The starting design was a 66-residue helical minibinder directed at Hpt from Saccharophagus degradans. All structures and binding outcomes described here were computed, not measured.

Target sequence: MSENQLDPEMIVSLKDILGDNFNSLIGQFEEDGQRRVDALGPAVRERDYDTINKQAHGLKGSARNLGANLLAEHCDVLEVAGKAQQDANLEQTLAAIQQAFAAAVAELESHRT

Starting design: MSESKEFIEAMKELRKALLEAAKKGEITEEEVRKISDALIEAGKDNVVTRTVVERIKSLAIEELRQ

Modelled complex:
């Protein structure tokens, strides 16, 4: 498998199911994901573990169903840290989420029809 | 089968079942909406699930209205 941010088999399948609505999925994922990333910034800074857990969990789920597996892996790390209230590497993990999210969105945009 | 693959297969099965039932007149628009609403609520924070289920609902309702 190449270093694609998205599982290509998942993208083919989503295009098949969604047809013309695939472009709408791109927009909705970007908006929802950006909202969650924006919420995670203050939550990490304030060590608001409940918000960290919930926002990371939500982004992980959407990322998995899109085939954005690297993004999902980083979200899982932050989700677990939030659930366990562990003050370890939170800023580093959030930065990894931000980078993987931006890369996933960019790759999704290349699939726009 | 990964979680991603299970999701896709479940959605393809849902699409097939709803469209077949719609073509045969074996389901109503109200039932399609109730099934769709339940699935969206079950996946409530998952925007991909919501988008996919809404599309399948739309296709089934379109089929019923032919």
């Amino acid at each position: 498998m190449s270093e694609n941010q998205l599982d290509p088999e998942m993208i083919v399948s989503l295009k098949d199911i969604l047809g013309d609505n695939f472009n709408s999925l791109i927009g909705q994922f970007e908006e929802d994901g950006q909202r969650r990333v924006d919420a995670l910034g203050p939550a990490v800074r304030e060590r608001d573990y409940d918000t960290i857990n919930k926002q990371a969990h939500g982004l992980k789920g959407s990322a998995r169903n899109l085939g954005a597996n690297l993004l999902a892996e980083h979200c899982d790390v932050l989700e677990v840290a939030g659930k366990a209230q562990q003050d370890a590497n939170l800023e580093q993990t959030l930065a990894a989420i931000q980078q993987a999210f931006a890369a996933a969105v960019a790759e999704l945009e290349s699939h726009r029809t | 089968m990964s979680e991603s693959k299970e999701f896709i297969e479940a959605m393809k099965e849902l699409r097939k079942a709803l469209l077949e039932a719609a073509k045969k007149g074996e389901i109503t628009e109200e039932e399609v909406r109730k099934i769709s609403d339940a699935l969206i609520e079950a996946g409530k924070d998952n925007v991909v699930t919501r988008t996919v289920v809404e599309r399948i609902k739309s296709l089934a309702i379109e089929e019923l209205r032919q």

The binder's first helix lay across target Met10, Leu14 and Ile17 and reached Arg64 and Asn65. A loop led into its third helix, where binder Val47 and Val48 sat among target Leu25, Phe29, Ser62 and Leu66. Below, substituted residues belong to the binder and their contact partners to the target.

## Variant 1

Lysine 34 to glutamate changed a second-helix position outside the interface, and valine 52 to threonine altered a third-helix contact with Leu18. The variant ranked worse than the start, which remained the template (the best design so far). Thr52 only grazed Leu14, Ile17 and Leu18, suggesting looser packing, although Glu34 may have contributed indirectly.

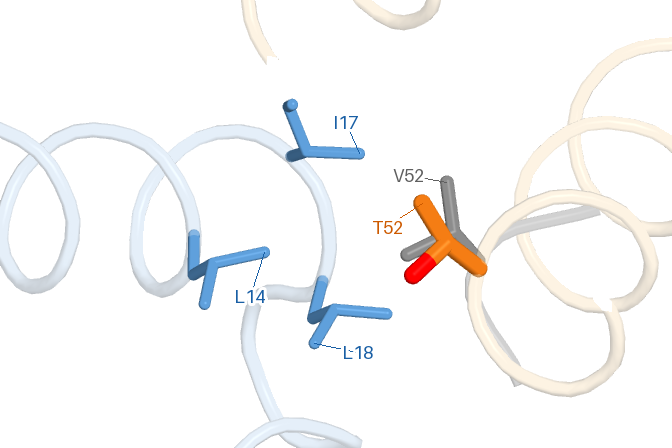
Valine 52 to threonine beside target Leu14, Ile17 and Leu18, with the old side chain gray, the new orange and the target residues blue. Throughout, dashed lines are the polar contacts of just the one model drawn; the discussion ignores those that don't recur across predictions.

## Variant 2

Valine 52 to threonine was paired with arginine 55 to leucine. Arg55 had touched Leu18 and Asn21 and hydrogen-bonded to the Leu18 backbone. Predicted affinity increased, and this variant became the template. Thr52 held Leu18, while Leu55 covered Leu18, Asn21 and Ser24. Leucine plausibly suited this partly nonpolar patch better than a charged side chain.

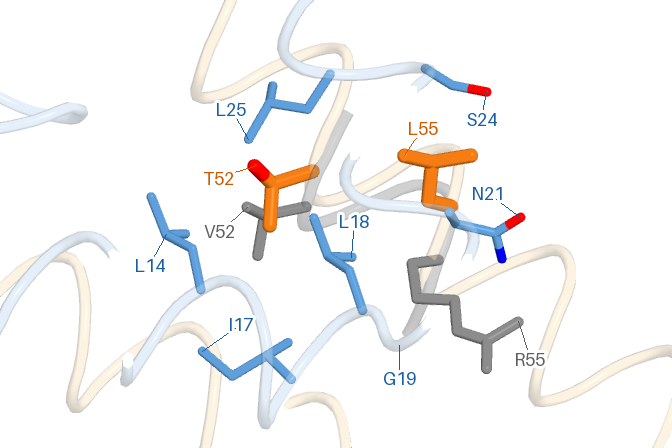
Arginine 55 to leucine and valine 52 to threonine near target Leu18, Asn21 and Ser24.

## Variant 3

Asparagine 46 to tyrosine replaced a loop residue hydrogen-bonded to Gly61 and Ser62; isoleucine 56 to valine shortened a side chain resting on Ile17. The pair was predicted to impair binding greatly. Tyr46 lay against His57, Gly58 and Gly61 without those bonds, and Val56 scarcely reached Ile17. Either loss could have mattered.

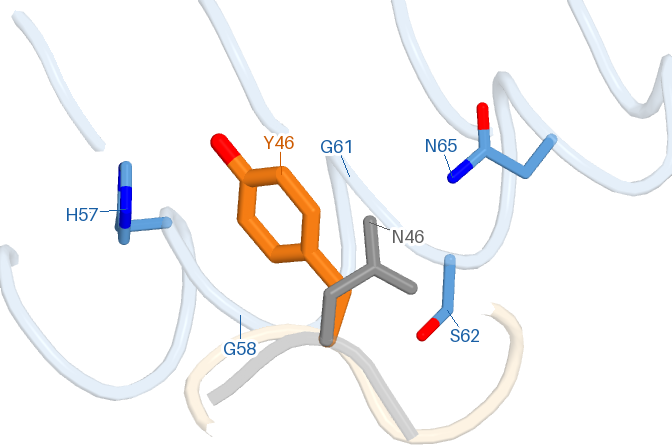
Asparagine 46 to tyrosine near target His57, Gly58, Gly61 and Ser62.

## Variant 4

Lysine 5 to leucine accompanied aspartate 45 to asparagine. Lys5, in the first helix, had no stable partner, while the loop backbone at Asp45 hydrogen-bonded to Arg36. This variant ranked far worse. It could not be placed reliably on the target, so no contacts explained the result.

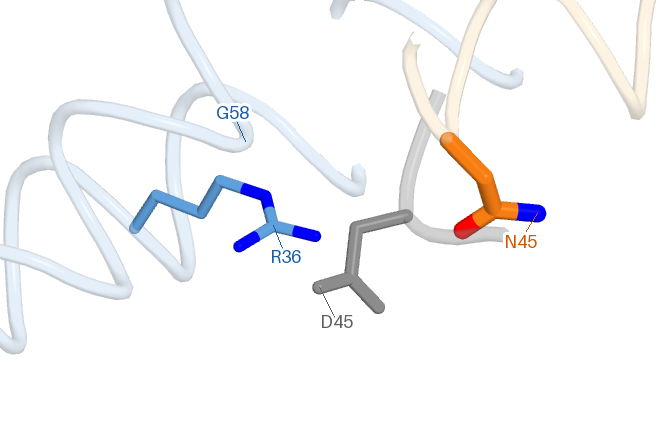
Aspartate 45 to asparagine near target Arg36 and Gly58.

## Variant 5

Lysine 5 to phenylalanine was combined with methionine 11 to isoleucine, where Met11 had brushed Ile17. Predicted affinity decreased sharply. Phe5 hardly met Met10, and Ile11 settled against Ile17, while binder Thr52 and Ile56 lost their contacts. New first-helix packing may have displaced the third helix.

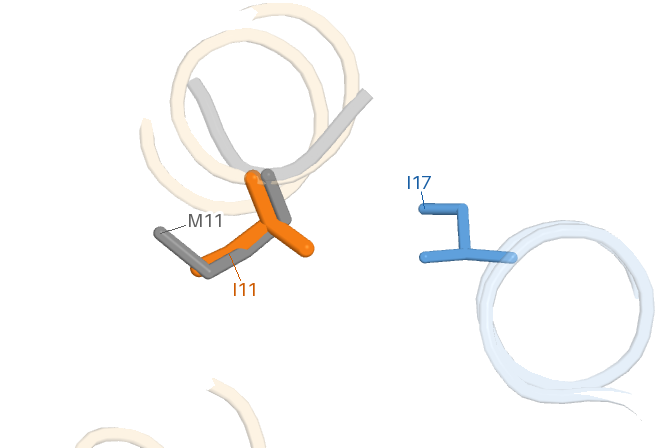
Methionine 11 to isoleucine beside target Ile17.

## Variant 6

Serine 4 to arginine, at a contact with Met10, came with aspartate 45 to asparagine, beside Arg36. The variant ranked worse. Arg4 still touched Met10, but Asn45 lost the backbone hydrogen bond. A negative charge may help hold the loop near the positive Arg36, consistent with variant 4.

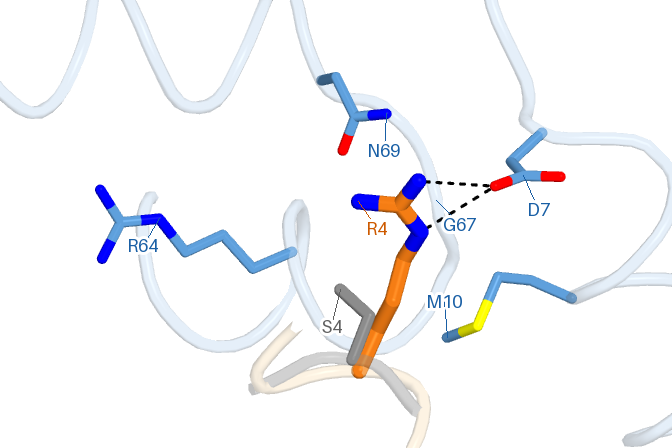
Serine 4 to arginine near target Asp7, Met10 and Arg64.

## Variant 7

Valine 48 to alanine trimmed a residue nestled among Leu25, Phe29, Ser62, Asn65 and Leu66; leucine 55 to phenylalanine enlarged one spanning Leu18, Asn21 and Ser24. A large decrease in predicted affinity followed. Ala48 retained only Asn65, and Phe55 lost Ser24. Alanine probably left the largely hydrophobic pocket underfilled.

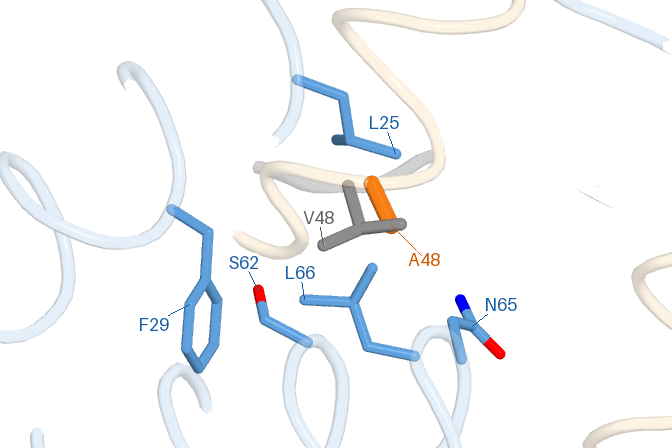
Valine 48 to alanine among target Leu25, Phe29, Ser62, Asn65 and Leu66.

## Variant 8

Glutamate 6 to arginine reversed a charge outside the interface, and threonine 51 to valine removed a hydroxyl beside Leu25 and Gln28. Together they were predicted to impair binding. Val51 kept both partners, but binder Thr52 lost Leu18 and binder Leu55 lost Ser24, suggesting a shifted third helix.

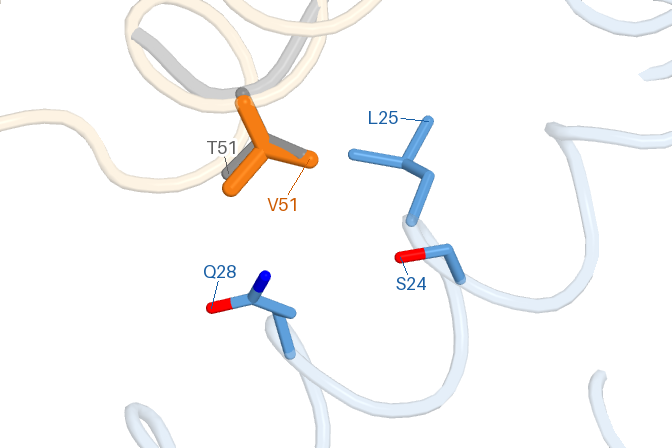
Threonine 51 to valine near target Ser24, Leu25 and Gln28.

## Variant 9

Phenylalanine 7 to methionine removed a ring lying on Asn65, while leucine 55 to tyrosine added one at the Leu18 patch. The result ranked far worse. Met7 only skimmed Asn65, Tyr55 missed Ser24, and binder Glu3 lost its salt bridge to Arg64. Both positions may have fitted less closely.

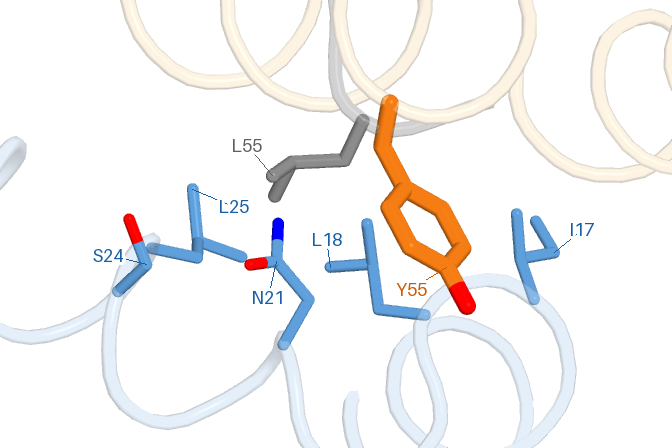
Leucine 55 to tyrosine near target Leu18, Asn21 and Ser24.

## Variant 10

Valine 47 to asparagine changed a contact with Gln28, Phe29 and Asp32, and valine 48 to leucine enlarged the neighboring pocket residue. Predicted affinity decreased greatly, and no dependable bound arrangement emerged. Added polarity at 47 or crowding at 48 was a possible cause.

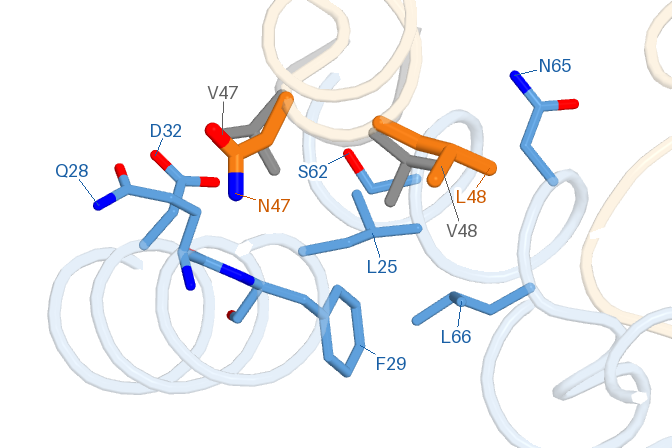
Valine 47 to asparagine and valine 48 to leucine, overlaid on the template's pose near target Leu25, Phe29 and Ser62.

## Variant 11

Arginine 15 to lysine and threonine 49 to serine changed residues hydrogen-bonded to the Ile17 backbone and to Asn65, respectively. The ranking was essentially unchanged, and the template was retained. Lys15 preserved the Ile17 contacts, whereas Ser49 lost its hydrogen bond, which therefore seemed dispensable.

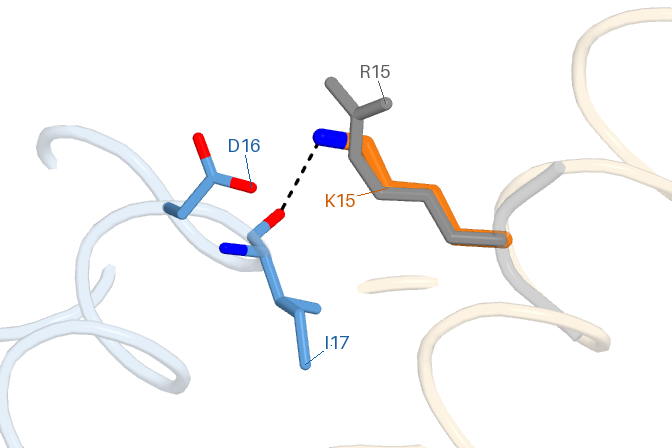
Arginine 15 to lysine beside target Asp16 and Ile17.

## Variant 12

Threonine 52 to valine and leucine 55 to lysine both altered contacts with Leu18. The variant ranked worse. Both residues still touched Leu18, and Lys55 hydrogen-bonded to Asn21 but lost Ser24. The pair resembled the starting one, again suggesting that a long, positive side chain suited 55 less well.

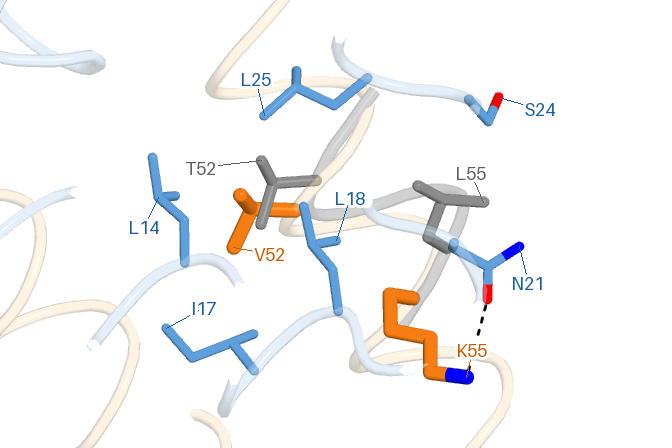
Leucine 55 to lysine and threonine 52 to valine near target Leu18, Asn21 and Ser24.

## Variant 13

Serine 4 to glycine removed a side chain touching Met10; valine 47 to isoleucine extended one against Gln28, Phe29 and Asp32. The combination was predicted to improve binding and became the template. Ile47 kept Gln28, Asp32 and a backbone hydrogen bond to Ser62, but not Phe29. Gly4 made only glancing contacts, while binder Lys5 gained Met10 and salt bridges to Asp7 and Glu9. Glycine may have let the first helix settle differently, though neither substitution was tested alone.

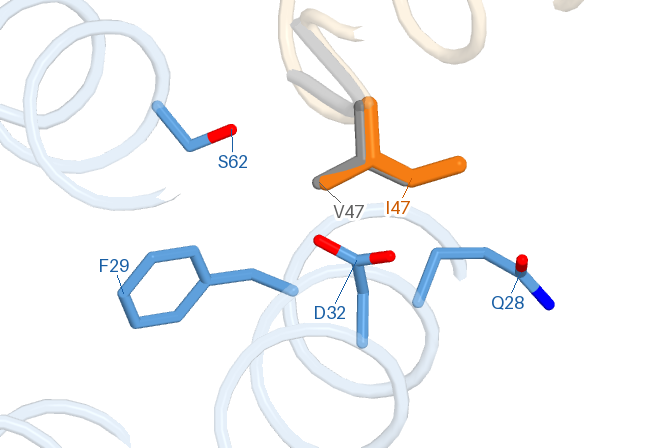
Valine 47 to isoleucine near target Gln28, Phe29, Asp32 and Ser62.

## Variant 14

Arginine 15 to lysine, at Ile17, was joined by leucine 59 to methionine, where Leu59 had lightly touched Ile17 and Asn21. Predicted affinity stayed about level, and neither was kept. Lys15 bonded to the Asp16 and Ile17 backbones, and Met59 reached Leu18; these peripheral gains apparently added little.

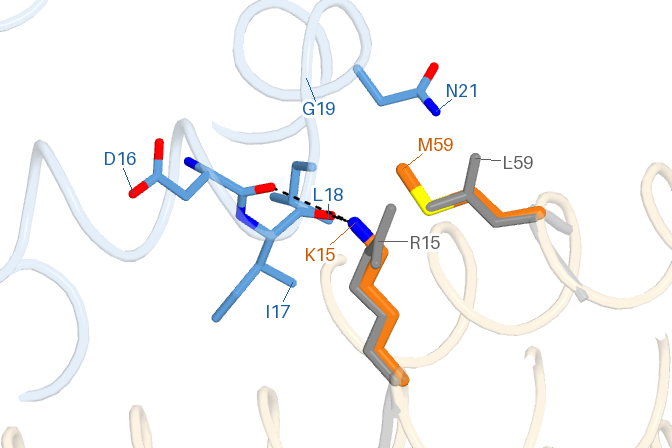
Arginine 15 to lysine and leucine 59 to methionine near target Asp16, Ile17 and Leu18.

## Variant 15

Phenylalanine 7 to leucine and arginine 15 to isoleucine changed first-helix contacts with Asn65 and Ile17. The variant ranked far worse and had no trustworthy placement. As in variant 9, losing the flat ring may have been costly, although isoleucine also lacks a side-chain hydrogen-bond donor.

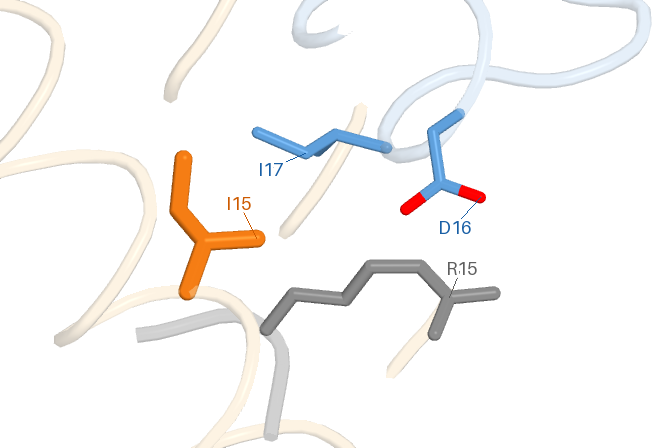
Arginine 15 to isoleucine beside target Asp16 and Ile17.

## Variant 16

Arginine 15 to lysine, at Ile17, recurred with leucine 19 to phenylalanine, a first-helix site lacking a stable partner. The variant ranked about level with the template, which stayed. Lys15 reproduced arginine's contacts and Phe19 remained outside the interface, probably explaining the neutral result.

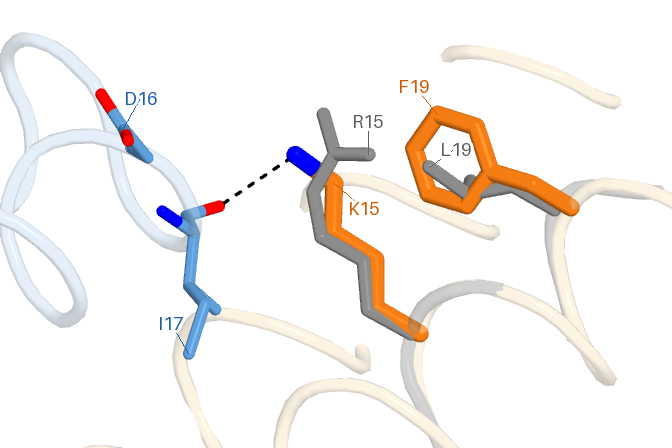
Arginine 15 to lysine and leucine 19 to phenylalanine, with target Asp16 and Ile17.

## Variant 17

Arginine 15 to asparagine shortened the residue bonded to Ile17, and leucine 59 to phenylalanine enlarged one skirting Ile17 and Asn21. Predicted binding hardly changed, so neither was adopted. Asn15 touched Ile17 without the hydrogen bond. Phe59 met Leu18 and Asn21, perhaps offsetting contacts lost by binder Thr52 and Leu55.

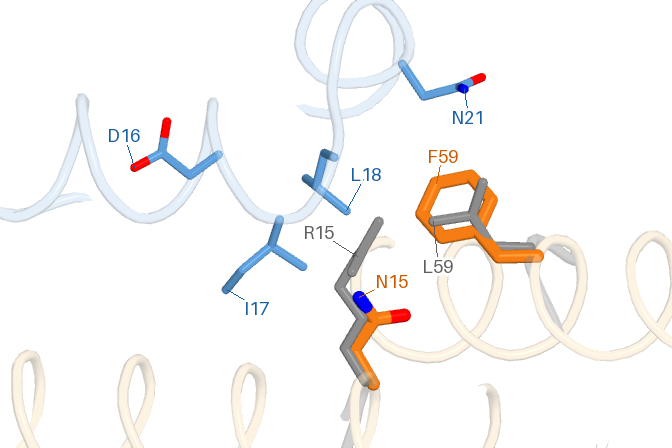
Leucine 59 to phenylalanine and arginine 15 to asparagine near target Ile17, Leu18 and Asn21.

## Variant 18

Isoleucine 47 to valine, against Gln28 and Asp32, was combined with valine 48 to alanine in the pocket lined by Leu25 and Leu66. Predicted affinity decreased. Val47 regained Phe29, but Ala48 touched only Ser62. An underfilled pocket was again a likely cause, though the reversion at 47 may have contributed.

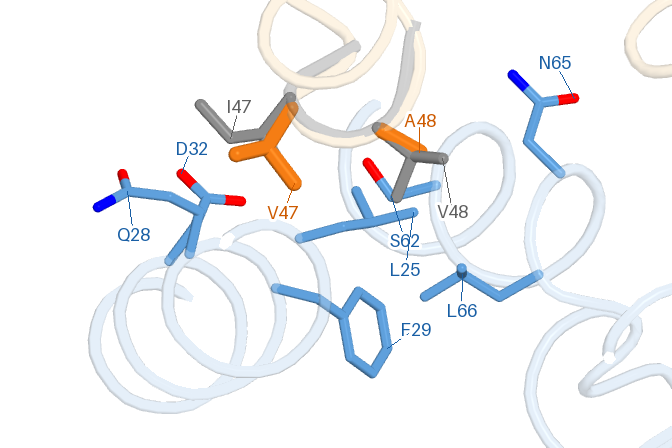
Isoleucine 47 to valine and valine 48 to alanine near target Leu25, Phe29, Ser62 and Leu66.

## The best design

Variant 13 was best overall, ranking far better than the start with a confidently predicted interface. It carried serine 4 to glycine, valine 47 to isoleucine, valine 52 to threonine and arginine 55 to leucine.

Final sequence: MSEGKEFIEAMKELRKALLEAAKKGEITEEEVRKISDALIEAGKDNIVTRTTVELIKSLAIEELRQ

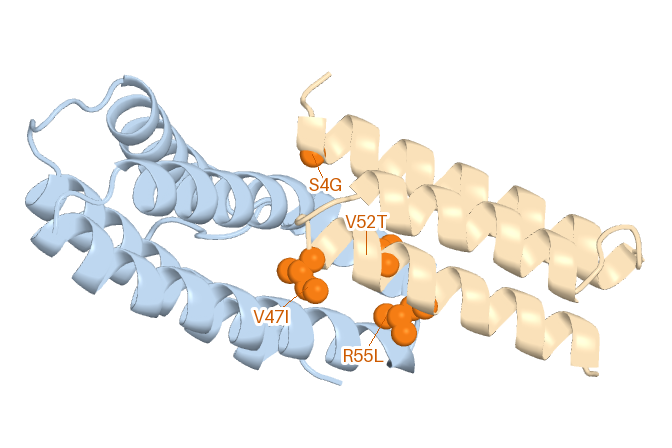
The final complex, with the target pale blue, the binder pale orange and side chains that differ from the start as orange spheres.

The predictions favored closely fitting aliphatic side chains on the binder's third helix: Ile47 against target Gln28 and Asp32, Val48 among target Leu25, Phe29 and Leu66, and Leu55 over target Leu18, supported by binder Thr51 and Thr52. In the loop, they favored polar Asp45 and Asn46, facing target Arg36 and Gly61. The preferred first helix combined a small residue at 4, Lys5 near target Asp7 and Glu9, and Phe7 against target Asn65.

Binder positions 19, 49 and 59 tolerated the changes tried, and 15 accepted lysine or asparagine. Because substitutions came in pairs, individual liabilities remained inferences, but the predictions disfavored designs that resized Val48, replaced Asp45, Asn46 or Phe7, made 5 or 15 hydrophobic, or put an aromatic or positively charged residue at 55.